The target is a thioredoxin-like fold domain-containing protein from Coriobacteriia.

Target sequence: MEIEYITRAGCPSCEAYRRAVIEPLSEEYPGRVRVHRAWDGFMERLNNAERITRVPMVVVTDGGREVMRLLEMPTLERLEDILEPA

Starting nanobody, numbered sequentially along the chain: QVQLQESGGGLVQAGSSLRLACAATGSDFRAYRYGWYRQAPGKQRGMVAIIFVKGTTTYADSVKGRFTISRDNAKNTVYLQMNSLKPEDTATYYCHAKRAPRPGNYSRAPQYWGQGTQVTVSS

A model of the two together, with the target as the first chain:
Amino acid sequence: MEIEYITRAGCPSCEAYRRAVIEPLSEEYPGRVRVHRAWDGFMERLNNAERITRVPMVVVTDGGREVMRLLEMPTLERLEDILEPA
Amino acid sequence: QVQLQESGGGLVQAGSSLRLACAATGSDFRAYRYGWYRQAPGKQRGMVAIIFVKGTTTYADSVKGRFTISRDNAKNTVYLQMNSLKPEDTATYYCHAKRAPRPGNYSRAPQYWGQGTQVTVSS
């Protein structure tokens, strides 16, 4: 499973979350955490049945397929639970 | 096994500074990330600061600019420098260690907690 963070320019809270959670997570799980701008085409290629309704959001993928969306910004610990199943 | 022992807590007045220390024994100190968490009575335990294996740090918004986490690999010790203390910082402070994930093995990494040290900040 992998973490896809969808963000936008001009969003201080998005940048705060990226620095506090996404960046450290990316360092701990190399190659399993990515950042996308909302309008870069990633969401369209991934799941064309779902539109971006809010930014920021976290999308969980497995083998390039969307597994879930998290619109309320998850804690570092929640994302680690997703990446490290019991 | 990792054992964690906190020290440096106490009773201080608002505006004061304290330095907490967490001594780690039993395993390869450099293989772990460390954090400080705190819990006030009637509240859930919350993250205060984390220092990762590569030295990246993250902080709770309520302590940014006032608290600094650091690690000393030669002394197997993690520190929390707490400046400009407020009554809201009153809590039991816990040291936490988690082994860094290994490539190709993402099973739940071992985690360890200290017993805690009390910090009380009077107005």
């Amino acid at each position: 499973m992998e973490i896809e963070y969808i963000t936008r320019a001009g969003c201080p809270s998005c940048e705060a979350y990226r620095r506090a959670v996404i960046e450290p997570l990316s360092e701990e799980y190399p190659g399993r955490v990515r950042v996308h701008r909302a309008w870069d085409g990633f969401m369209e290629r991934l799941n064309n049945a779902e539109r971006i309704t809010r930014v920021p959001m976290v999308v969980v993928t497995d083998g390039g397929r969307e597994v879930m969306r998290l619109l309320e910004m998850p804690t570092l610990e929640r994302l680690e639970d997703i990446l490290e199943p019991a | 096994q990792v054992q964690l022992q906190e020290s440096g807590g106490g009773l201080v007045q608002a505006g004061s500074s304290l330095r907490l220390a967490c001594a780690a024994t039993g395993s390869d100190f450099r293989a772990y990330r460390y954090g400080w968490y705190r819990q006030a009575p009637g509240k859930q335990r919350g993250m205060v600061a984390i220092i990762f294996v590569k030295g990246t740090t993250t902080y709770a918004d309520s302590v940014k600019g006032r608290f600094t986490i650091s690690r000393d690999n030669a002394k197997n010790t993690v520190y929390l420098q707490m400046n400009s203390l407020k009554p809201e910082d009153t809590a039991t402070y816990y040291c936490h260690a988690k082994r860094a994930p290994r490539p190709g093995n993402y099973s739940r990494a071992p985690q360890y907690w200290g017993q805690g040290t009390q910090v009380t900040v009077s107005s």

All structures and binding outcomes here are computed predictions, not laboratory measurements.

## Mutant 1

Would you expect F52M with R108G to destabilise the complex? Yes, it is likely destabilised. In the starting baseline, the binder's Phe52 in CDR2 rests on target Pro24, Glu28 and Leu76. Its Arg108 in CDR3 forms a salt bridge with target Asp81 and a hydrogen bond to the Glu84 backbone. The mutant has no reliable placement, plausibly because glycine cannot replace that charge pairing.

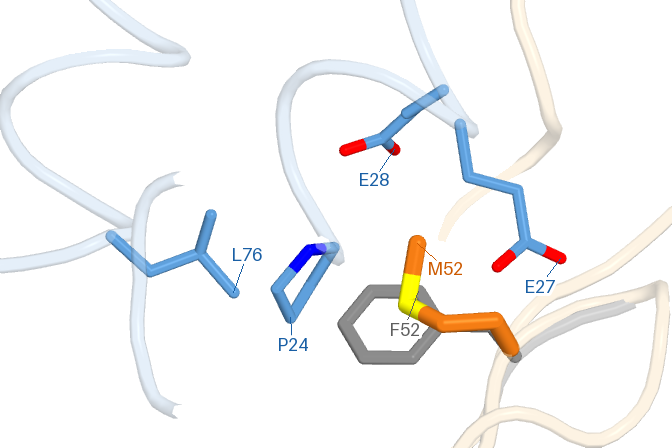
F52M beside target Pro24, Glu28 and Leu76, with the old side chain gray, the new one orange and target residues blue. The close-ups each come from a single predicted structure, whose polar contacts are dashed; the text goes by what most predictions agree on, which may be fewer bonds.

## Mutant 2

Is T56R with R108N a downgrade from the baseline? Yes, a large predicted downgrade. The binder's Thr56 in CDR2 normally hydrogen-bonds to target Glu27. Arginine may be too long there, while neutral Asn108 cannot form a salt bridge to target Asp81. The new contacts are uncertain.

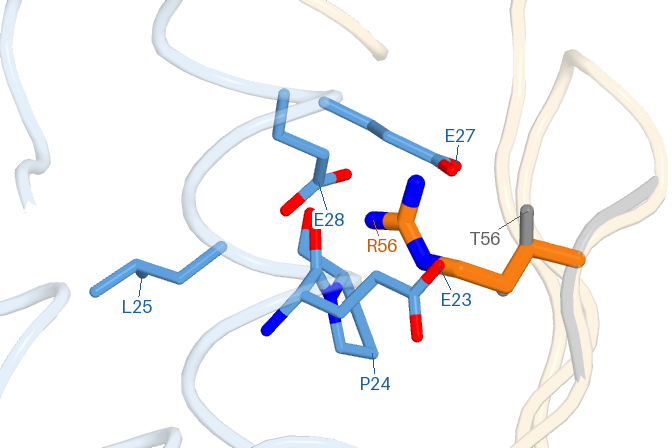
T56R overlaid on the baseline pose, near target Pro24 and Glu27.

## Mutant 3

What is the verdict on F52Y with S107A? Strongly detrimental, by prediction. Tyrosine adds a hydroxyl to the binder ring that lies against target Pro24 and Leu76, perhaps a poor fit for nonpolar neighbours. Binder Ser107 only grazes target Glu84 and Pro85, but without a dependable pose neither change can be cleared.

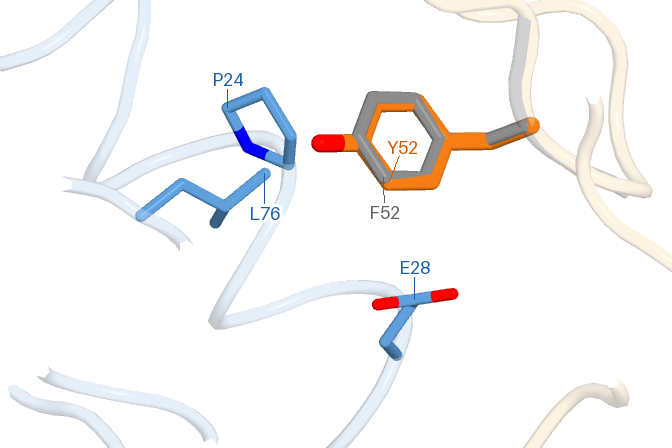
F52Y overlaid on the baseline pose, near target Pro24, Glu28 and Leu76.

## Mutant 4

Is K98D with Y106F predicted to improve on the baseline? No, it is a step backward. In CDR3, the binder's Lys98 pairs with target Glu80 and Glu84, which would probably repel aspartate. Binder Tyr106, lying against target Tyr29 and Arg32, loses only its hydroxyl. No clear binding mode emerges.

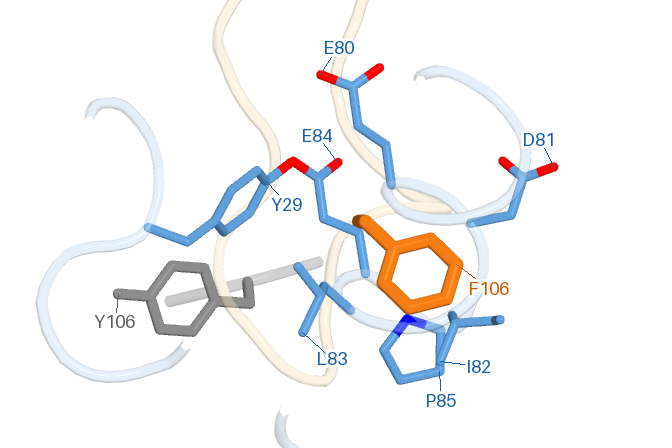
Y106F overlaid on the baseline pose, near target Tyr29 and Glu84.

## Mutant 5

Does R33F with T58D at least match the baseline? No, it is predicted to fall far short. The binder gives up the salt bridge from Arg33 in CDR1 to target Glu80. It also puts a charge at Thr58 in CDR2, which hydrogen-bonds to the backbone of target Ala20. Either could explain why the mutant finds no convincing fit.

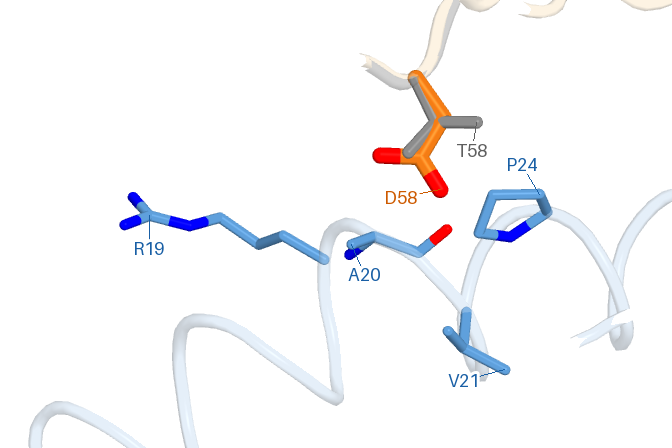
T58D overlaid on the baseline pose, near target Arg19 and Ala20.

## Mutant 6

Do T58F and R108N improve, impair or maintain binding? They likely impair it severely. Phenylalanine lacks the hydroxyl that binder Thr58 offers to target Ala20, and Asn108 again removes the charge facing target Asp81. The pose is unresolved, and the two costs cannot be separated.

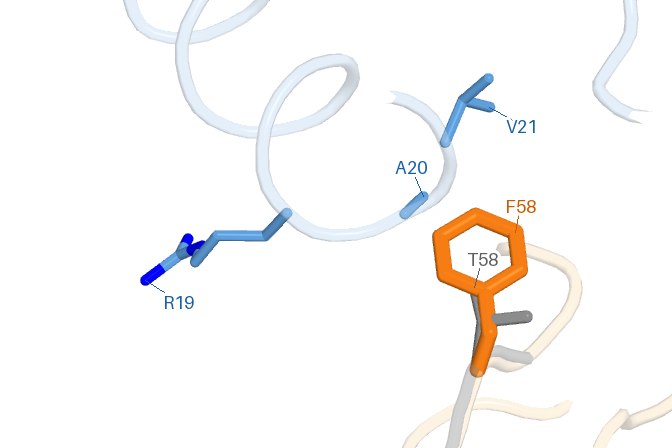
T58F overlaid on the baseline pose, near target Ala20 and Val21.

## Mutant 7

Should K98L with Y106F destabilise the complex? Yes, it is likely much less stable. Leucine cannot reproduce binder Lys98's pairing with target Glu80 and Glu84, and no trustworthy pose remains. Alongside the same Y106F, leucine fares worse than aspartate did, which charge alone does not explain.

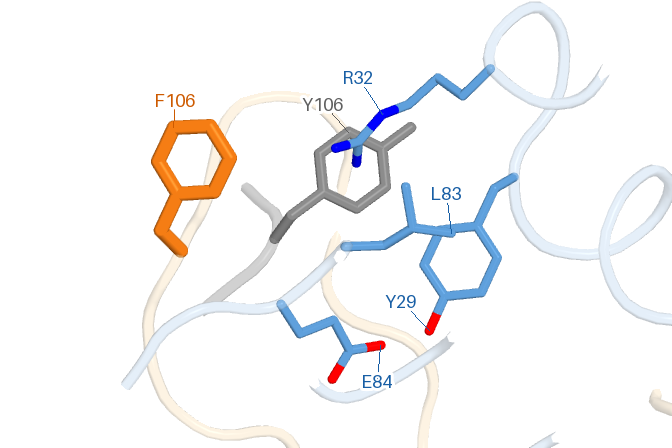
Y106F overlaid on the baseline pose, near target Tyr29 and Arg32.

## Mutant 8

Should R33K with P101N count as a downgrade? Yes, the prediction is a downgrade, with an uncertain pose. Lysine keeps the binder's charge opposite target Glu80 but has less reach. Binder Pro101 in CDR3 sits against target Glu28 and Tyr29, and asparagine may loosen the loop there.

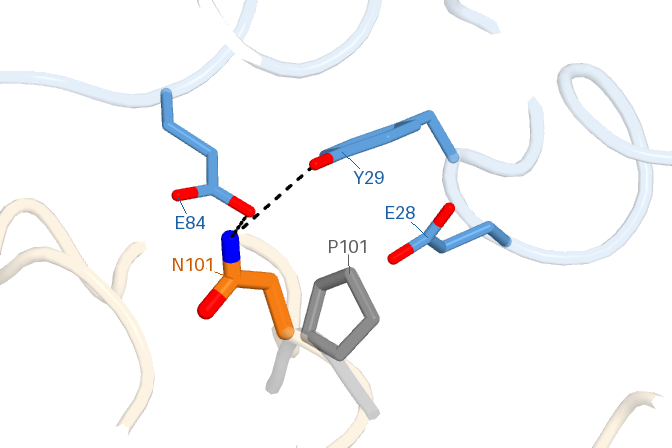
P101N near target Glu28, Tyr29 and Glu84.

## Mutant 9

How do F52Y and S107F fare? They are predicted to be detrimental. The binder again brings a hydroxyl toward target Pro24 and Leu76, now with a bulky ring at the edge near target Pro85. Both Tyr52 mutants lack a credible placement, which casts suspicion on tyrosine without isolating it.

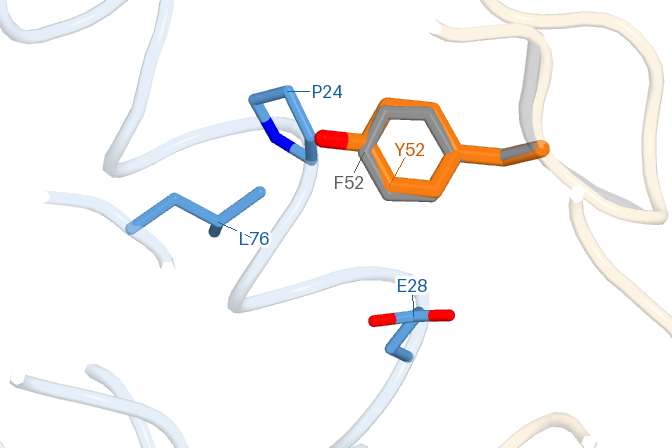
F52Y overlaid on the baseline pose, beside target Pro24, Glu28 and Leu76.

## Mutant 10

Is F52M with A109R expected to be an improvement? Yes, and it becomes the baseline. The binder's Ala109 in CDR3 offered only a backbone hydrogen bond to target Glu84. Arg109 forms salt bridges with target Glu28, Glu80 and Glu84 and hydrogen-bonds to Tyr29.

Binder Met52 keeps target Pro24 and Glu28 but releases Leu76. Binder Lys54 now meets target Glu27, while binder Tyr106 leaves target Tyr29 and Arg32. A long, positive side chain suits this acidic cluster, so arginine is the likelier source of the gain, though the changes come together.

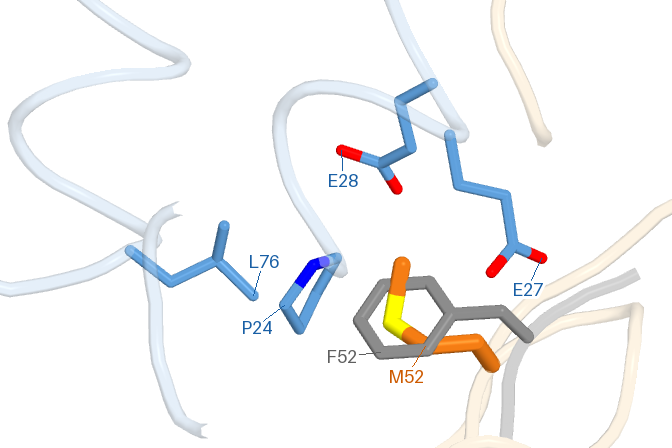
F52M near target Pro24, Glu28 and Leu76.

## Mutant 11

Does P101V with R109N clear the bar set by the new baseline? No, it is predicted to fall short. Binder Asn109 hydrogen-bonds to target Glu84 but loses arginine's salt bridges, and binder Val101 holds target Tyr29 but not Glu28. Fresh contacts, from binder Thr56 to target Pro24 and binder Arg108 to the target's Pro85 backbone, apparently do not compensate.

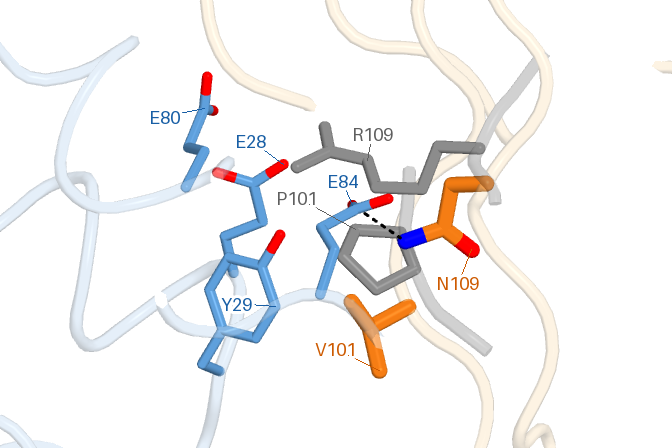
R109N and P101V near target Glu28, Tyr29, Glu80 and Glu84.

## Mutant 12

What do T56V and P101T do to binding? They likely impair it greatly, leaving the pose in doubt. Valine has the shape of binder Thr56 but no hydroxyl for target Glu27. Replacing binder Pro101 may also relax the loop facing target Glu28 and Tyr29.

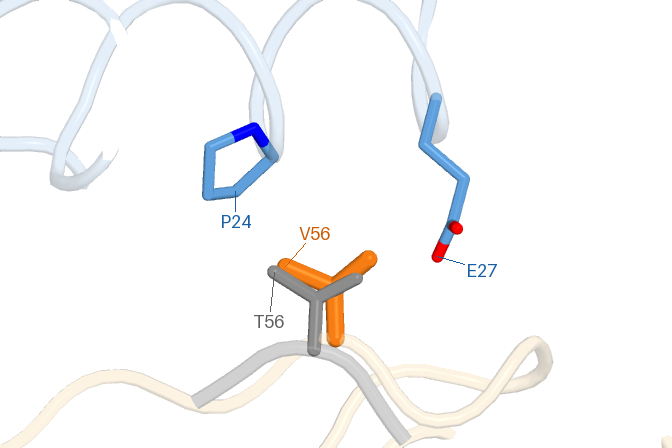
T56V near target Pro24 and Glu27.

## Mutant 13

Would you expect S107A with R109I to destabilise the complex? Yes, likely by a wide margin, and the mutant cannot be placed reliably. Binder Ser107 merely brushes target Pro85. The more obvious loss is binder Arg109, since isoleucine offers no charge to target Glu28, Glu80 and Glu84.

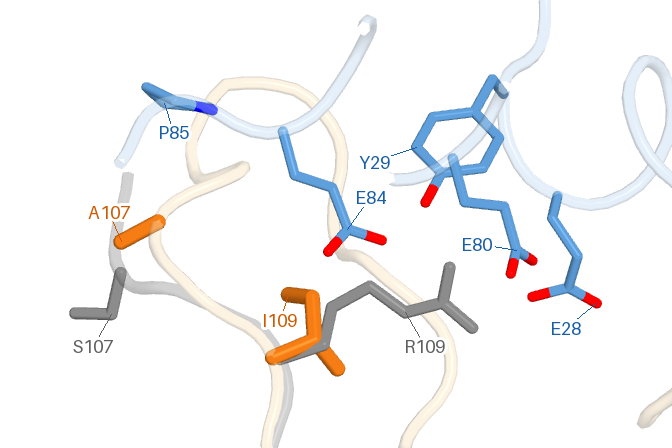
R109I and S107A near target Glu28, Glu80, Glu84 and Pro85.

## Mutant 14

Is P101D with Y106I a downgrade? Yes, a predicted downgrade. Binder Asp101 loses proline's contact with target Glu28 and Tyr29, perhaps repelled by the glutamate, while position 106 stays marginal. Binder Arg33 and Arg109 gain contacts with target Glu28, and binder Lys98 with target Tyr29. However, CDR2 lets go of target Glu27 and its hydrogen bond to Ala20, suggesting that the whole binder shifts.

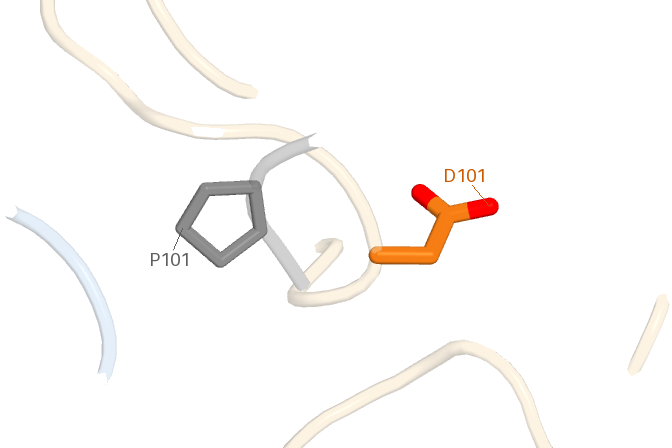
P101D with the baseline overlaid on the mutant's pose, and no target residue close enough to draw.

## Mutant 15

What is the verdict on Y106I with S107Q? Beneficial, by prediction, and both changes join the baseline. Both binder positions only skim the target's tail around Pro85, before and after. Binder Arg108 gains packing against target Glu84, while binder Arg109 loses its salt bridge to that residue. These contacts do not clearly explain the gain.

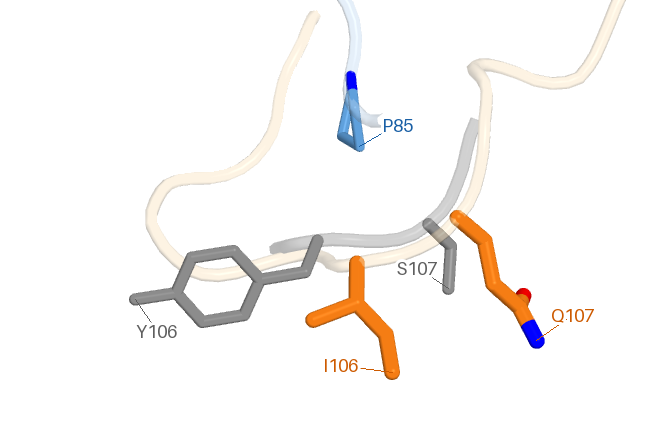
Y106I and S107Q near target Pro85.

## Mutant 16

Is M52F with R109V predicted to be an improvement? No, it is a long step backward. Binder Phe52 recovers target Leu76, and binder Arg108 reaches target Ala86. But binder Val109 hardly meets target Glu84 and abandons Glu28, Tyr29 and Glu80. The added packing seems unable to replace arginine's polar network.

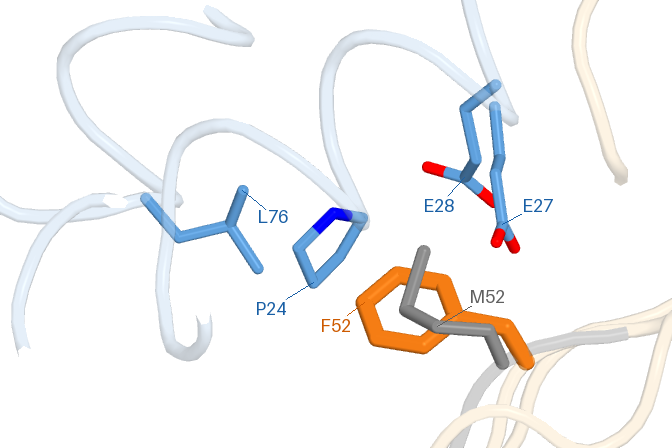
M52F near target Pro24, Glu28 and Leu76.

## Mutant 17

Is R102E with N105D at least as good as the baseline? Yes, it is predicted to surpass it, and both changes are kept. In the binder's CDR3, position 102 has no lasting target contact either way, and position 105 stays at the fringe near target Pro85. Direct contacts do not account for the result, though an effect on loop shape is possible.

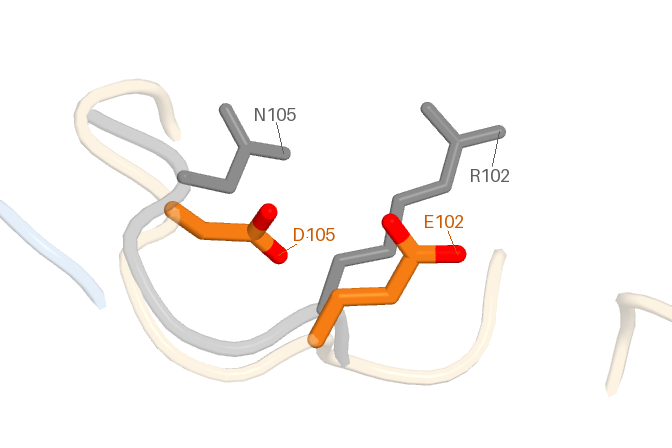
N105D and R102E, with no target residue close enough to draw.

## The resulting design

Mutant 17 is the best overall. It carries F52M, R102E, N105D, Y106I, S107Q and A109R, and is predicted to bind far better than the start, with a confidently modelled interface.

Final sequence: QVQLQESGGGLVQAGSSLRLACAATGSDFRAYRYGWYRQAPGKQRGMVAIIMVKGTTTYADSVKGRFTISRDNAKNTVYLQMNSLKPEDTATYYCHAKRAPEPGDIQRRPQYWGQGTQVTVSS

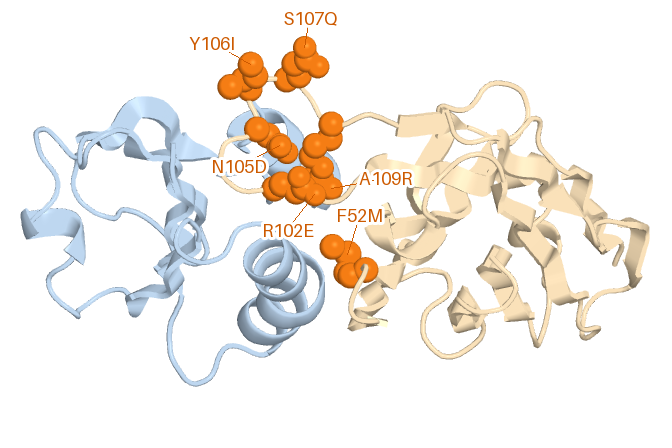
The final complex, with the target pale blue, the binder pale orange and the changed side chains as orange spheres.

The predictions favor long, positive side chains facing the target's Glu28, Glu80, Asp81 and Glu84. Binder Arg33, Lys98, Arg108 and Arg109 supply them, and framework Tyr37 adds a hydrogen bond to target Glu77. In CDR2, they favor small hydroxyl groups at Thr56 and Thr58 for target Glu27 and Ala20, and nonpolar packing from Met52 and Ile50 on target Pro24 and Leu76. Binder Pro101 suits the patch at target Glu28 and Tyr29.

Since every mutant pairs two changes, individual roles remain inferences. The predictions argue against removing those positive charges or hydroxyls, replacing Pro101, or putting tyrosine at binder position 52. Binder positions 102 and 105 to 107 leave more room for variation, and the new acidic residues are accommodated at 102 and 105, away from the central salt bridges.